Mutating an antibody Fv against ribosomal protein L7ae

The starting design is an antibody Fv modelled against the RNA-binding 50S ribosomal protein L7ae, with its loops spread across several helices and the turns beside them. Every structure and binding effect described here comes from computation, not measurement.

Target sequence: MVEDIKSVYGFIEKVAEKGKIVKGVNEVTKHIERGNAKLVVSAQDVDPKEIVMHLPILCKEKGVPFIEVPSKTELGKSAKLPVNCSSIAIIDFGGLDDEAKNIIEKLTNK

Starting design: VH: QVQLVQSGAEVKKPGSSVKVSCKASGGSFTFYDMHWVRQAPGQGLEWIGRIIPYSDFTNYNQKFKGRATITADKSTSTAYMELSSLRSEDTAVYYCARGGELFSNSMGYWGQGTLVTVSS VL: QIQLTQSPSSLSASVGDRVTITCSASSSDGDLYWYQQKPGKAPKAWIYYADTLASGVPSRFSGSGSGTDYTLTISSLQPEDFATYYCQQFYSDSWTFGGGTKVEIK

This is the structural model for those sequences.
């Protein structure tokens, strides 16, 4: 159950400015496998779904928090891209740790 | 202030097991890695393994896989490390260490250490 | 298997000296950290991500390097800096410590 989706997009905008994110399925997959992805966000409206369907499985295997958002268009905007974005990984929260904890706690069941 | 308080020193016989506890206070527990690191007398630091309390996901140094078991109790903010089939070479100070940042791969805060002595 | 080679294993230096400690990693893709340990005490985080000082670490400390070669430098050694320094690399589910460098009073 996803709550507060606007706050997720807003948070990603802040991290894109103050922290470090990687964008696109190949870069996201690489950083999950290397163990430096702290949070992964994937769009639900990706077609074909096979492009991103490995991400929740890989995140579970690596202990990485995973969040889905509805719109690849909004994800791309929040990541400061001129195009749609299927997935991002946060590498550095840029000092936004309290906001990150709140989002993860709300959107990932305990 | 983040504080990690470990259980007291133990004397064990070869072949037995030891379980060391590490209670976190003064900060978050769930979203920070907890590592176990040991140091034999006069020796360097050796990583044993870690747990992510958020997911209960664990990784172990291959040297200890099969002998070490790391667990976490989120309700008490306490991590545990159990080492089985003890040998004299396992005599060391055992430290817990919490990640310095959210889901970080660093070891930012350390417990006081627990001396485990294995002797016949 | 990640290997981390620290040099020197020990050194003697006087207050005011410039001290350099090196750490060589077998993998170029890992994150590197430094820890300070005084006798009878737990280690303390000292430098994150090769070059970022932990809170409270004096500015006379600096870290540098990338890939496989890293240094910790103390620009003007002070009495409270006599300790053992460890590097540590994280790469692909592996946390590896260097052998340590003991900095002693000359």
């Amino acid at each position: 159950m996803v709550e507060d989706i606007k706050s997720v997009y807003g948070f990603i905008e802040k991290v894109a400015e103050k922290g470090k994110i990687v964008k696109g399925v190949n870069e996201v997959t690489k950083h999950i496998e290397r163990g430096n992805a702290k949070l992964v966000v994937s769009a639900q409206d990706v077609d074909p779904k096979e492009i991103v369907m490995h991400l929740p499985i890989l995140c579970k295997e690596k202990g990485v928090p995973f969040i889905e958002v509805p719109s690849k268009t909004e994800l791309g905007k929040s990541a400061k891209l001129p195009v749609n974005c299927s997935s991002i990984a946060i590498i550095d929260f840029g000092g936004l740790d309290d906001e990150a904890k709140n989002i993860i706690e709300k959107l990932t069941n305990k | 202030q983040v504080q990690l308080v470990q259980s007291g020193a133990e004397v064990k016989k070869p072949g037995s097991s030891v379980k060391v506890s590490c209670k976190a206070s003064g900060g978050s527990f769930t979203f920070y890695d907890m590592h176990w690191v040991r140091q034999a007398p006069g020796q360097g630091l050796e990583w044993i393994g870690r747990i992510i309390p958020y997911s209960d996901f664990t990784n172990y140094n291959q040297k200890f896989k099969g002998r070490a078991t790391i667990t976490a109790d989120k309700s008490t903010s306490t991590a545990y490390m159990e080492l089985s089939s003890l040998r004299s070479e396992d005599t060391a100070v055992y430290y817990c260490a919490r990640g310095g940042e959210l889901f970080s791969n660093s070891m930012g805060y350390w417990g006081q250490g627990t001396l485990v002595t294995v002797s016949s | 298997q990640i290997q981390l080679t620290q040099s020197p294993s020990s050194l003697s230096a006087s207050v005011g000296d410039r001290v350099t400690i090196t750490c060589s990693a077998s993998s170029s893709d890992g994150d590197l950290y430094w820890y300070q340990q005084k006798p009878g005490k737990a280690p303390k985080a000292w430098i994150y991500y090769a070059d970022t000082l932990a809170s409270g670490v004096p500015s006379r400390f600096s870290g540098s390097g990338s890939g496989t070669d890293y240094t910790l430098t103390i620009s003007s050694l002070q009495p409270e800096d006599f300790a053992t320094y460890y590097c540590q690399q994280f790469y692909s589910d592996s946390w590896t410590f260097g052998g340590g460098t003991k900095v002693e009073i000359k």

Binder residues carry H: for the heavy chain or L: for the light chain, and residues without a prefix belong to the target. Numbering is sequential along each chain.

The heavy chain does most of the packing. H:F31 lies against K101, I104 and E105, while H:Y54 meets P65 and I104 and hydrogen-bonds to T108. H:F57 covers E61 through G63, and H:I52 also rests on G63. In CDR-H3, H:L102 contacts F93 and K101, H:F103 contacts K38 and P65, and H:E101 forms a salt bridge with K38. H:N105 and L:F90 meet G35, and L:D93 pairs with K62.

What happens with H:S28R and L:Y49V?

Prediction: The candidate ranks worse, so the starting design remains the baseline, the best design so far. H:S28 only grazes K101, and L:Y49 has no stable contact. The candidate cannot be placed reliably on the target. An arginine near K101 might be repelled, but either mutation could be responsible.

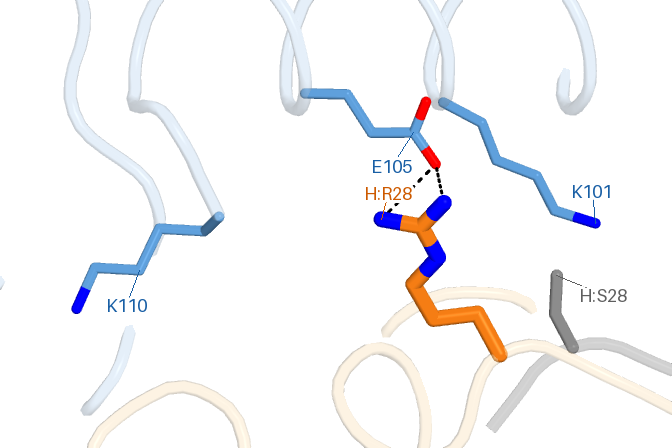
H:S28R with K101, E105 and K110, showing the old side chain in gray, the new one in orange and target residues in blue. Here and below, any dashes link polar atoms that lie close in one sampled model; the discussion ignores those that don't recur across predictions.

What does H:E101D do?

Prediction: The modelled interface improves, and H:E101D joins the baseline. The glutamate's salt bridge to K38 is lost, and the shorter aspartate sits near the similarly charged D97. Both changes would normally be unfavorable, so these contacts do not explain the gain.

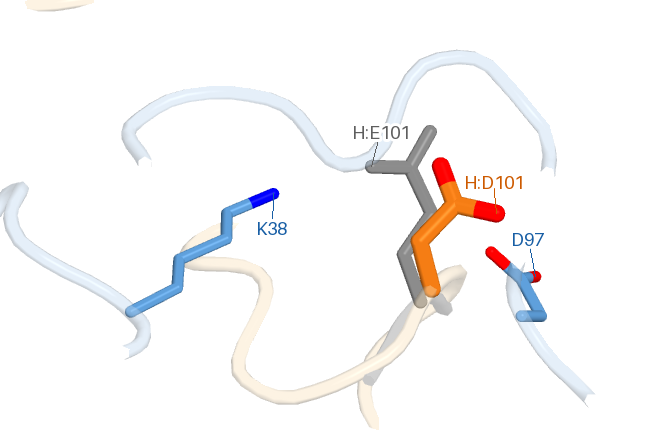
H:E101D with target residues K38 and D97.

How do H:L102G and L:S92Y fare together?

Prediction: The calculation strongly disfavors them, and both are dropped. In the baseline, H:L102 nestles against F93, D97 and K101, while L:S92 shares a backbone hydrogen bond with R34. No dependable pose emerges afterward. Glycine removes the leucine's packing surface and tyrosine may crowd the light-chain loop, but their effects cannot be separated.

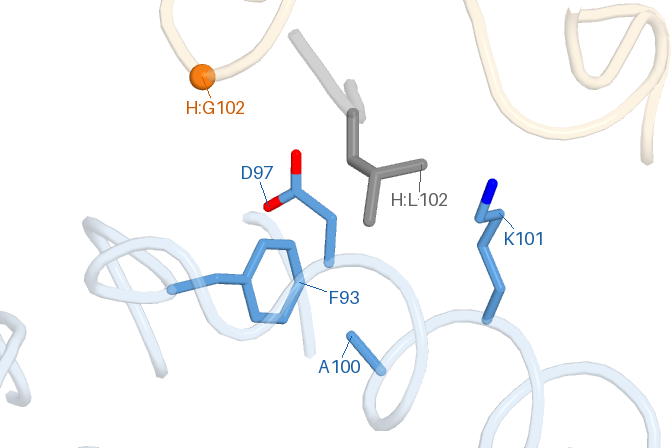
H:L102G overlaid on the baseline pose, with F93, D97, A100 and K101.

What about H:L102F alone?

Prediction: This candidate is expected to be a much weaker binder and is not kept. Replacing the leucine against F93, D97 and K101 is enough to leave the pose uncertain. Phenylalanine is also hydrophobic, so the site probably selects for size and shape, with little room for a rigid ring.

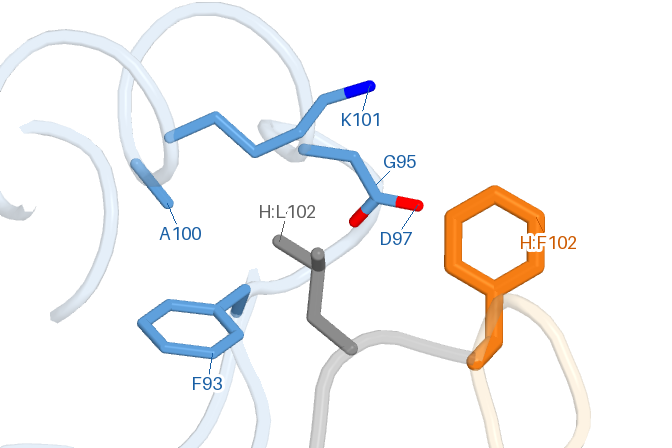
H:L102F overlaid on the baseline pose, with F93, G95, D97, A100 and K101.

What follows from pairing H:Y32D with H:L102Y?

Prediction: The pair ranks far worse, and the baseline stands. H:Y32 originally just brushes K101, and the new contacts cannot be assigned. Tyrosine at H:102 plausibly has the same difficulty as phenylalanine beside F93, though the added acid may also contribute.

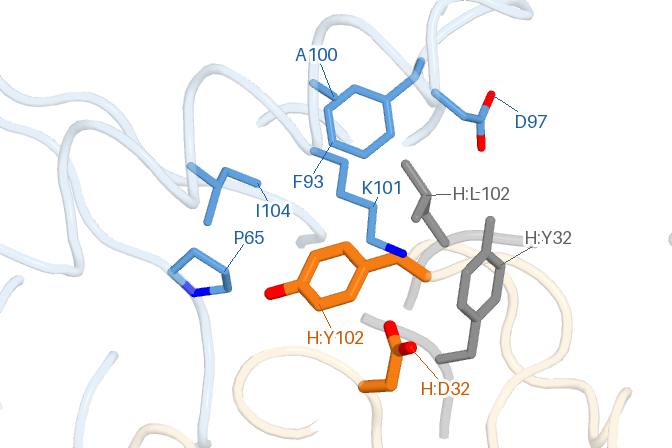
H:L102Y and H:Y32D with P65, F93, D97, K101 and I104.

How does the design respond to H:F31Y, H:N105D and L:F90Y?

Prediction: The modelled interface deteriorates sharply, and none is retained. Beforehand, H:F31 lies along the I104 helix, H:N105 hydrogen-bonds to the G35 backbone, and L:F90 rests on G35. With no trustworthy new pose, the causes are conjectural: added hydroxyls may be costly to bury, and aspartate cannot donate a side-chain hydrogen bond as asparagine can.

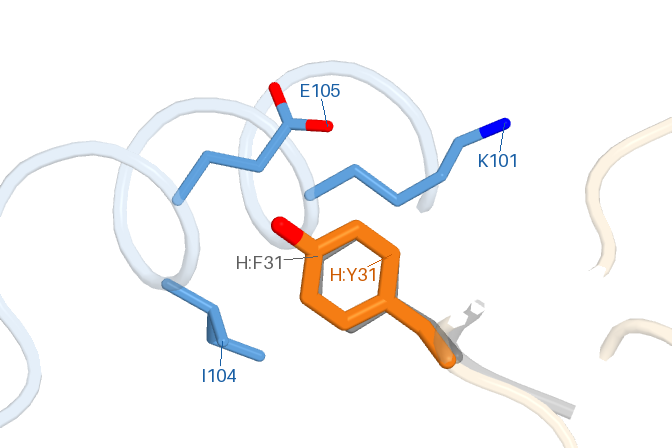
H:F31Y overlaid on the baseline pose, with K101, I104 and E105.

And if H:F31Y comes with H:F103G?

Prediction: The predicted effect is strongly negative, leaving the baseline unchanged. Glycine deletes the ring that covers K38 and P65 and may loosen CDR-H3. The candidate has no reliable placement, and the tyrosine introduced by the I104 helix could share the blame.

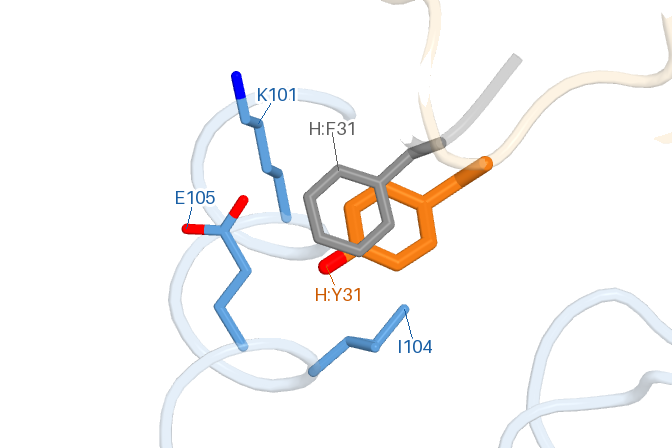
H:F31Y with target residues K101, I104 and E105.

What comes of H:Y54I, H:L102P and H:S106L?

Prediction: The candidate ranks far worse and is set aside. It alters both the H:Y54 packing against P65 and I104 and the H:L102 packing around F93, whereas H:S106 has no lasting contact to lose. Proline may also distort the loop, although the new pose is too uncertain to tell.

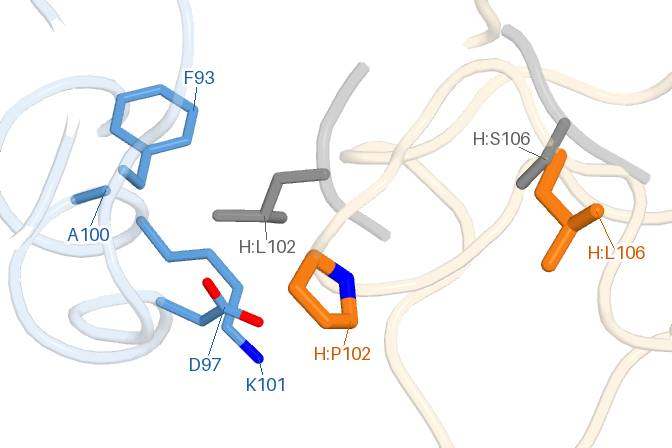
H:L102P and H:S106L overlaid on the baseline pose, with F93, D97, A100 and K101.

Where do H:F57M, L:Y49D and L:D93T lead?

Prediction: A much weaker binder is expected, so the baseline holds. Methionine replaces the flat ring over E61, K62 and G63, and threonine cannot keep the salt bridge to K62. L:Y49 only skims K38 beforehand. No convincing pose is found, perhaps because K62 loses its packing and charge partners together.

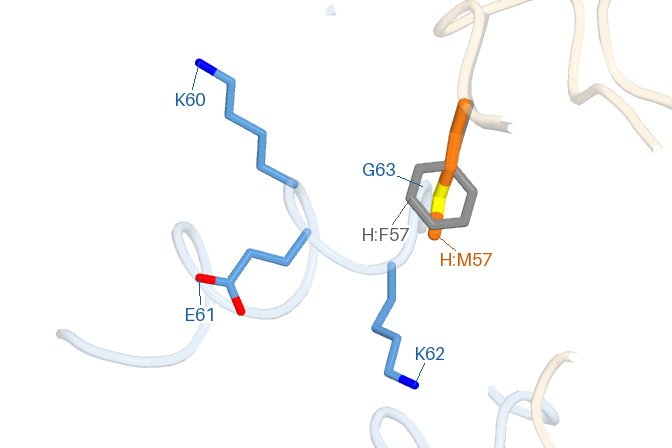
H:F57M overlaid on the baseline pose, with K60, E61, K62 and G63.

What is the effect of H:F103Y, H:N105S and L:D93I?

Prediction: This set is heavily disfavored by the calculation and is discarded. It adds a hydroxyl to the ring against K38 and P65, shortens the side chain bonded to G35, and removes the charge facing K62. Any of these might account for the unresolved pose.

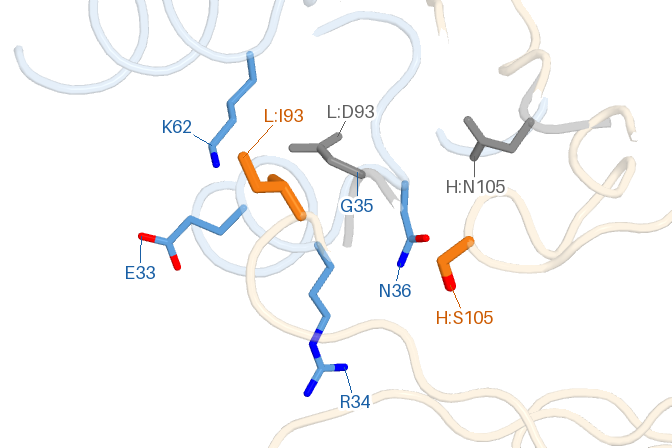
L:D93I and H:N105S with E33, R34, G35, N36 and K62.

How do H:S55A and L:W95L compare with the baseline?

Prediction: The predicted effect is positive, and both are carried forward alongside H:E101D. H:A55 grazes G63 just as the serine does, and neither residue at L:95 holds a target contact. Elsewhere, L:Y91 gains packing against R34 while H:I52 eases off G63. A small resettling of the loops may explain the gain, which cannot be credited to either mutation alone.

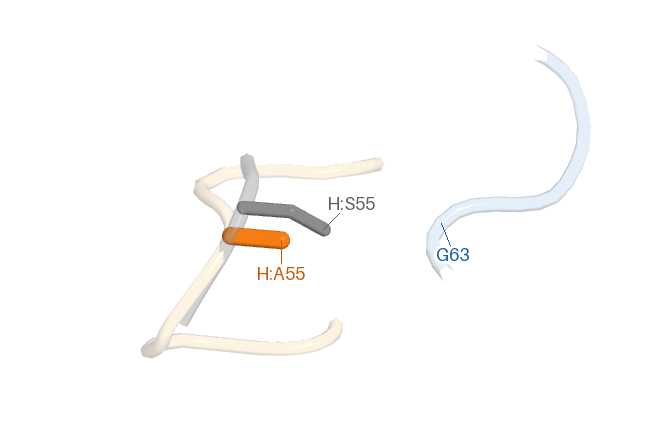
H:S55A with target residue G63.

What do H:I52L, H:T58I and H:S106L change?

Prediction: The modelled interface deteriorates greatly, and the candidate is dropped. H:I52 has only a glancing contact with G63, and H:T58 and H:S106 have no stable ones, so direct contacts do not explain why the pose becomes unreliable. An effect on loop shape is possible.

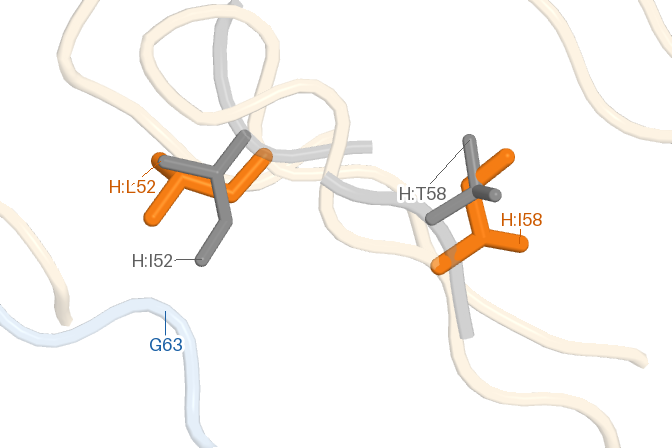
H:I52L and H:T58I with target residue G63.

What if H:I52L is instead combined with H:D33N and H:Y54L?

Prediction: The calculation favors this candidate, and all three mutations enter the baseline. H:33 still makes no firm contact, and H:52 still skims G63. H:L54 gives up the tyrosine's hydrogen bond to T108 and only brushes P65 and I104. H:N105 also loses its bond to G35, but H:F103 now reaches F93. That added nonpolar packing may outweigh the lost bonds, though the mutation responsible is unknown.

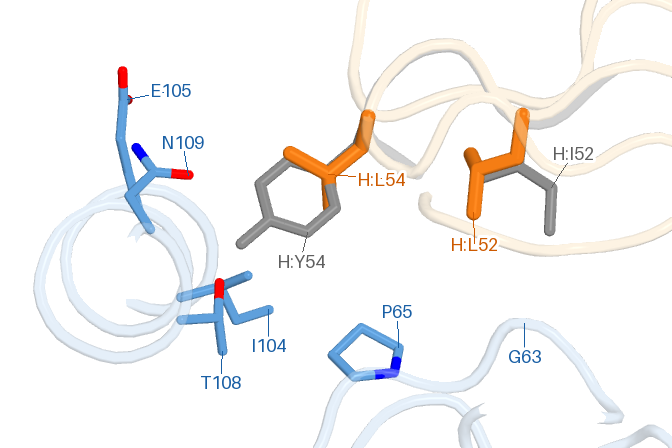
H:Y54L and H:I52L with G63, P65, I104 and T108.

How does H:G100D fare?

Prediction: It ranks about the same and is not adopted. Neither glycine nor aspartate engages the target consistently, which suggests this position has room for a small charged side chain but gains nothing from it.

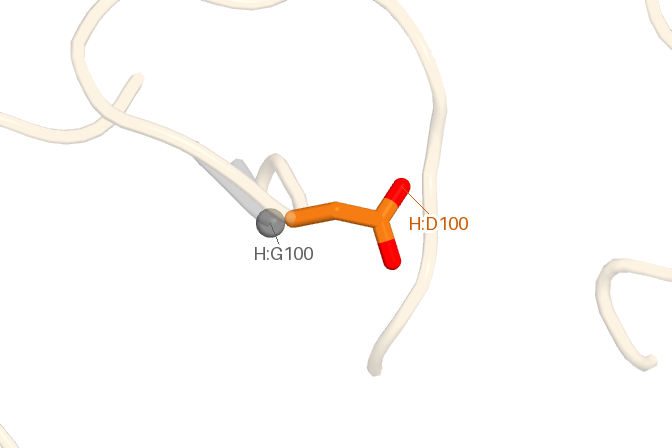
H:G100D, with no target residue close enough to draw.

What does H:S106L do by itself?

Prediction: The predicted effect is negative, and serine stays. Neither side chain keeps a target contact, so the cost may be indirect, perhaps from crowding at the base of CDR-H3. It could also have contributed to the larger losses in earlier candidates carrying H:S106L.

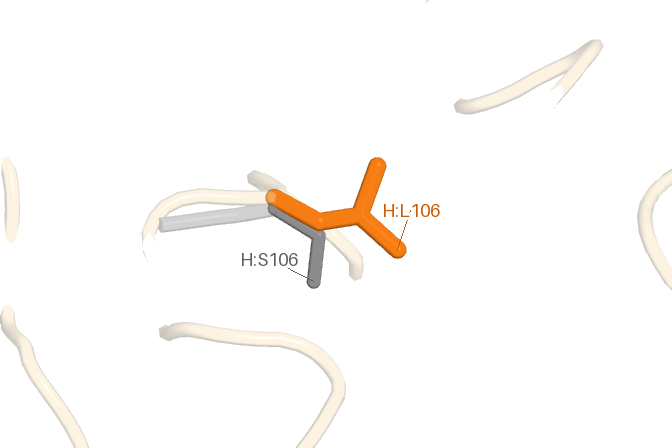
H:S106L, with no target residue near enough to show.

What results from H:F31I, H:R50Y and H:L102I?

Prediction: The candidate ranks far worse and is rejected. In the baseline, H:F31 and H:L102 both press against K101, while H:R50 only grazes K62. The new pose is uncertain. Isoleucine branches close to the backbone and may fit neither packing site, though the tyrosine could also matter.

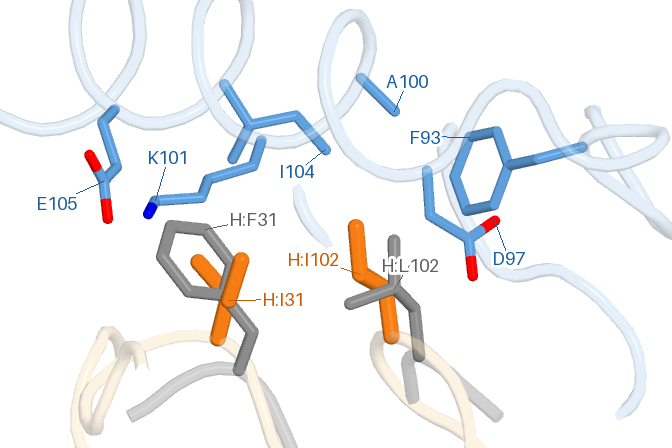
H:L102I and H:F31I with F93, D97, K101, I104 and E105.

What about H:F31Y with H:D101G and L:A54V?

Prediction: The calculation strongly disfavors the combination, so the baseline is kept. H:D101 only brushes K38 and L:A54 has no stable contact, making H:F31 against K101 and I104 the main contact at stake. The candidate lacks a reliable pose. Its tyrosine is a suspect, but glycine could also make CDR-H3 too flexible.

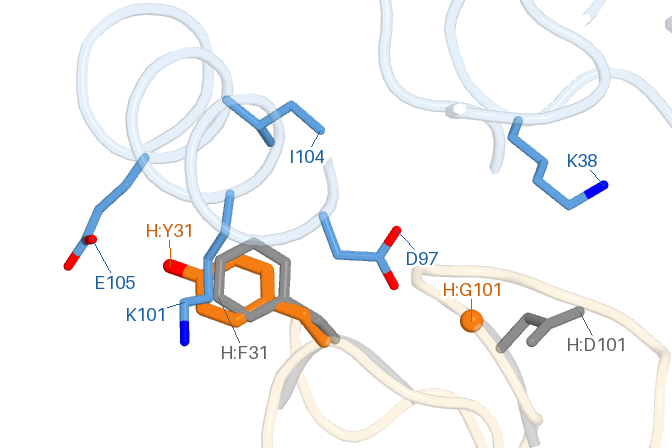
H:F31Y and H:D101G with K38, D97, K101, I104 and E105.

The best design overall carries H:D33N, H:I52L, H:Y54L, H:S55A, H:E101D and L:W95L. It ranks far better than the start, and its interface is predicted with moderate confidence.

Final design: VH: QVQLVQSGAEVKKPGSSVKVSCKASGGSFTFYNMHWVRQAPGQGLEWIGRILPLADFTNYNQKFKGRATITADKSTSTAYMELSSLRSEDTAVYYCARGGDLFSNSMGYWGQGTLVTVSS VL: QIQLTQSPSSLSASVGDRVTITCSASSSDGDLYWYQQKPGKAPKAWIYYADTLASGVPSRFSGSGSGTDYTLTISSLQPEDFATYYCQQFYSDSLTFGGGTKVEIK

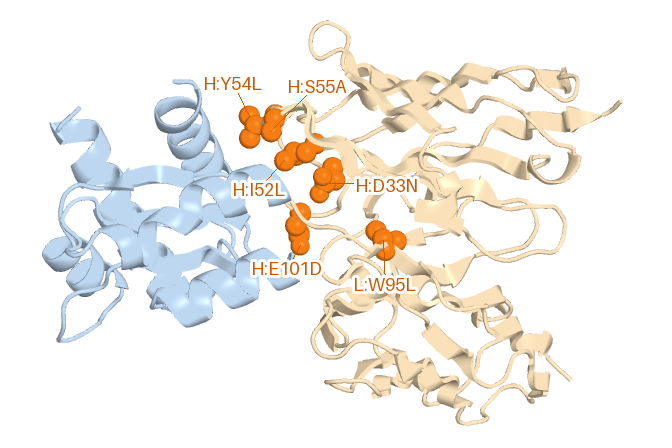
The final complex, with the target pale blue, the binder pale orange and side chains that differ from the start as orange spheres.

For this target, the predictions favor closely fitted hydrophobic side chains: leucine at H:102 against F93, D97 and K101, and phenylalanines at H:31 against K101 and I104, at H:57 over E61 to G63, and at H:103 against K38, P65, F93 and I104. The favored light chain offers K62 an acid at L:93 and a hydrogen bond from L:S92, covers G35 with L:F90, and meets R34 through L:D29, L:Y91 and the L:S92 backbone.

The predicted gains come from mutations around this core, mostly to smaller or similar-sized side chains, even at the cost of a salt bridge or hydrogen bond. The clearest things to avoid are an aromatic ring at H:102 and leucine at H:106. Replacing H:F31, H:F57, H:F103 or L:D93 is also disfavored, though that evidence comes only from combined mutations.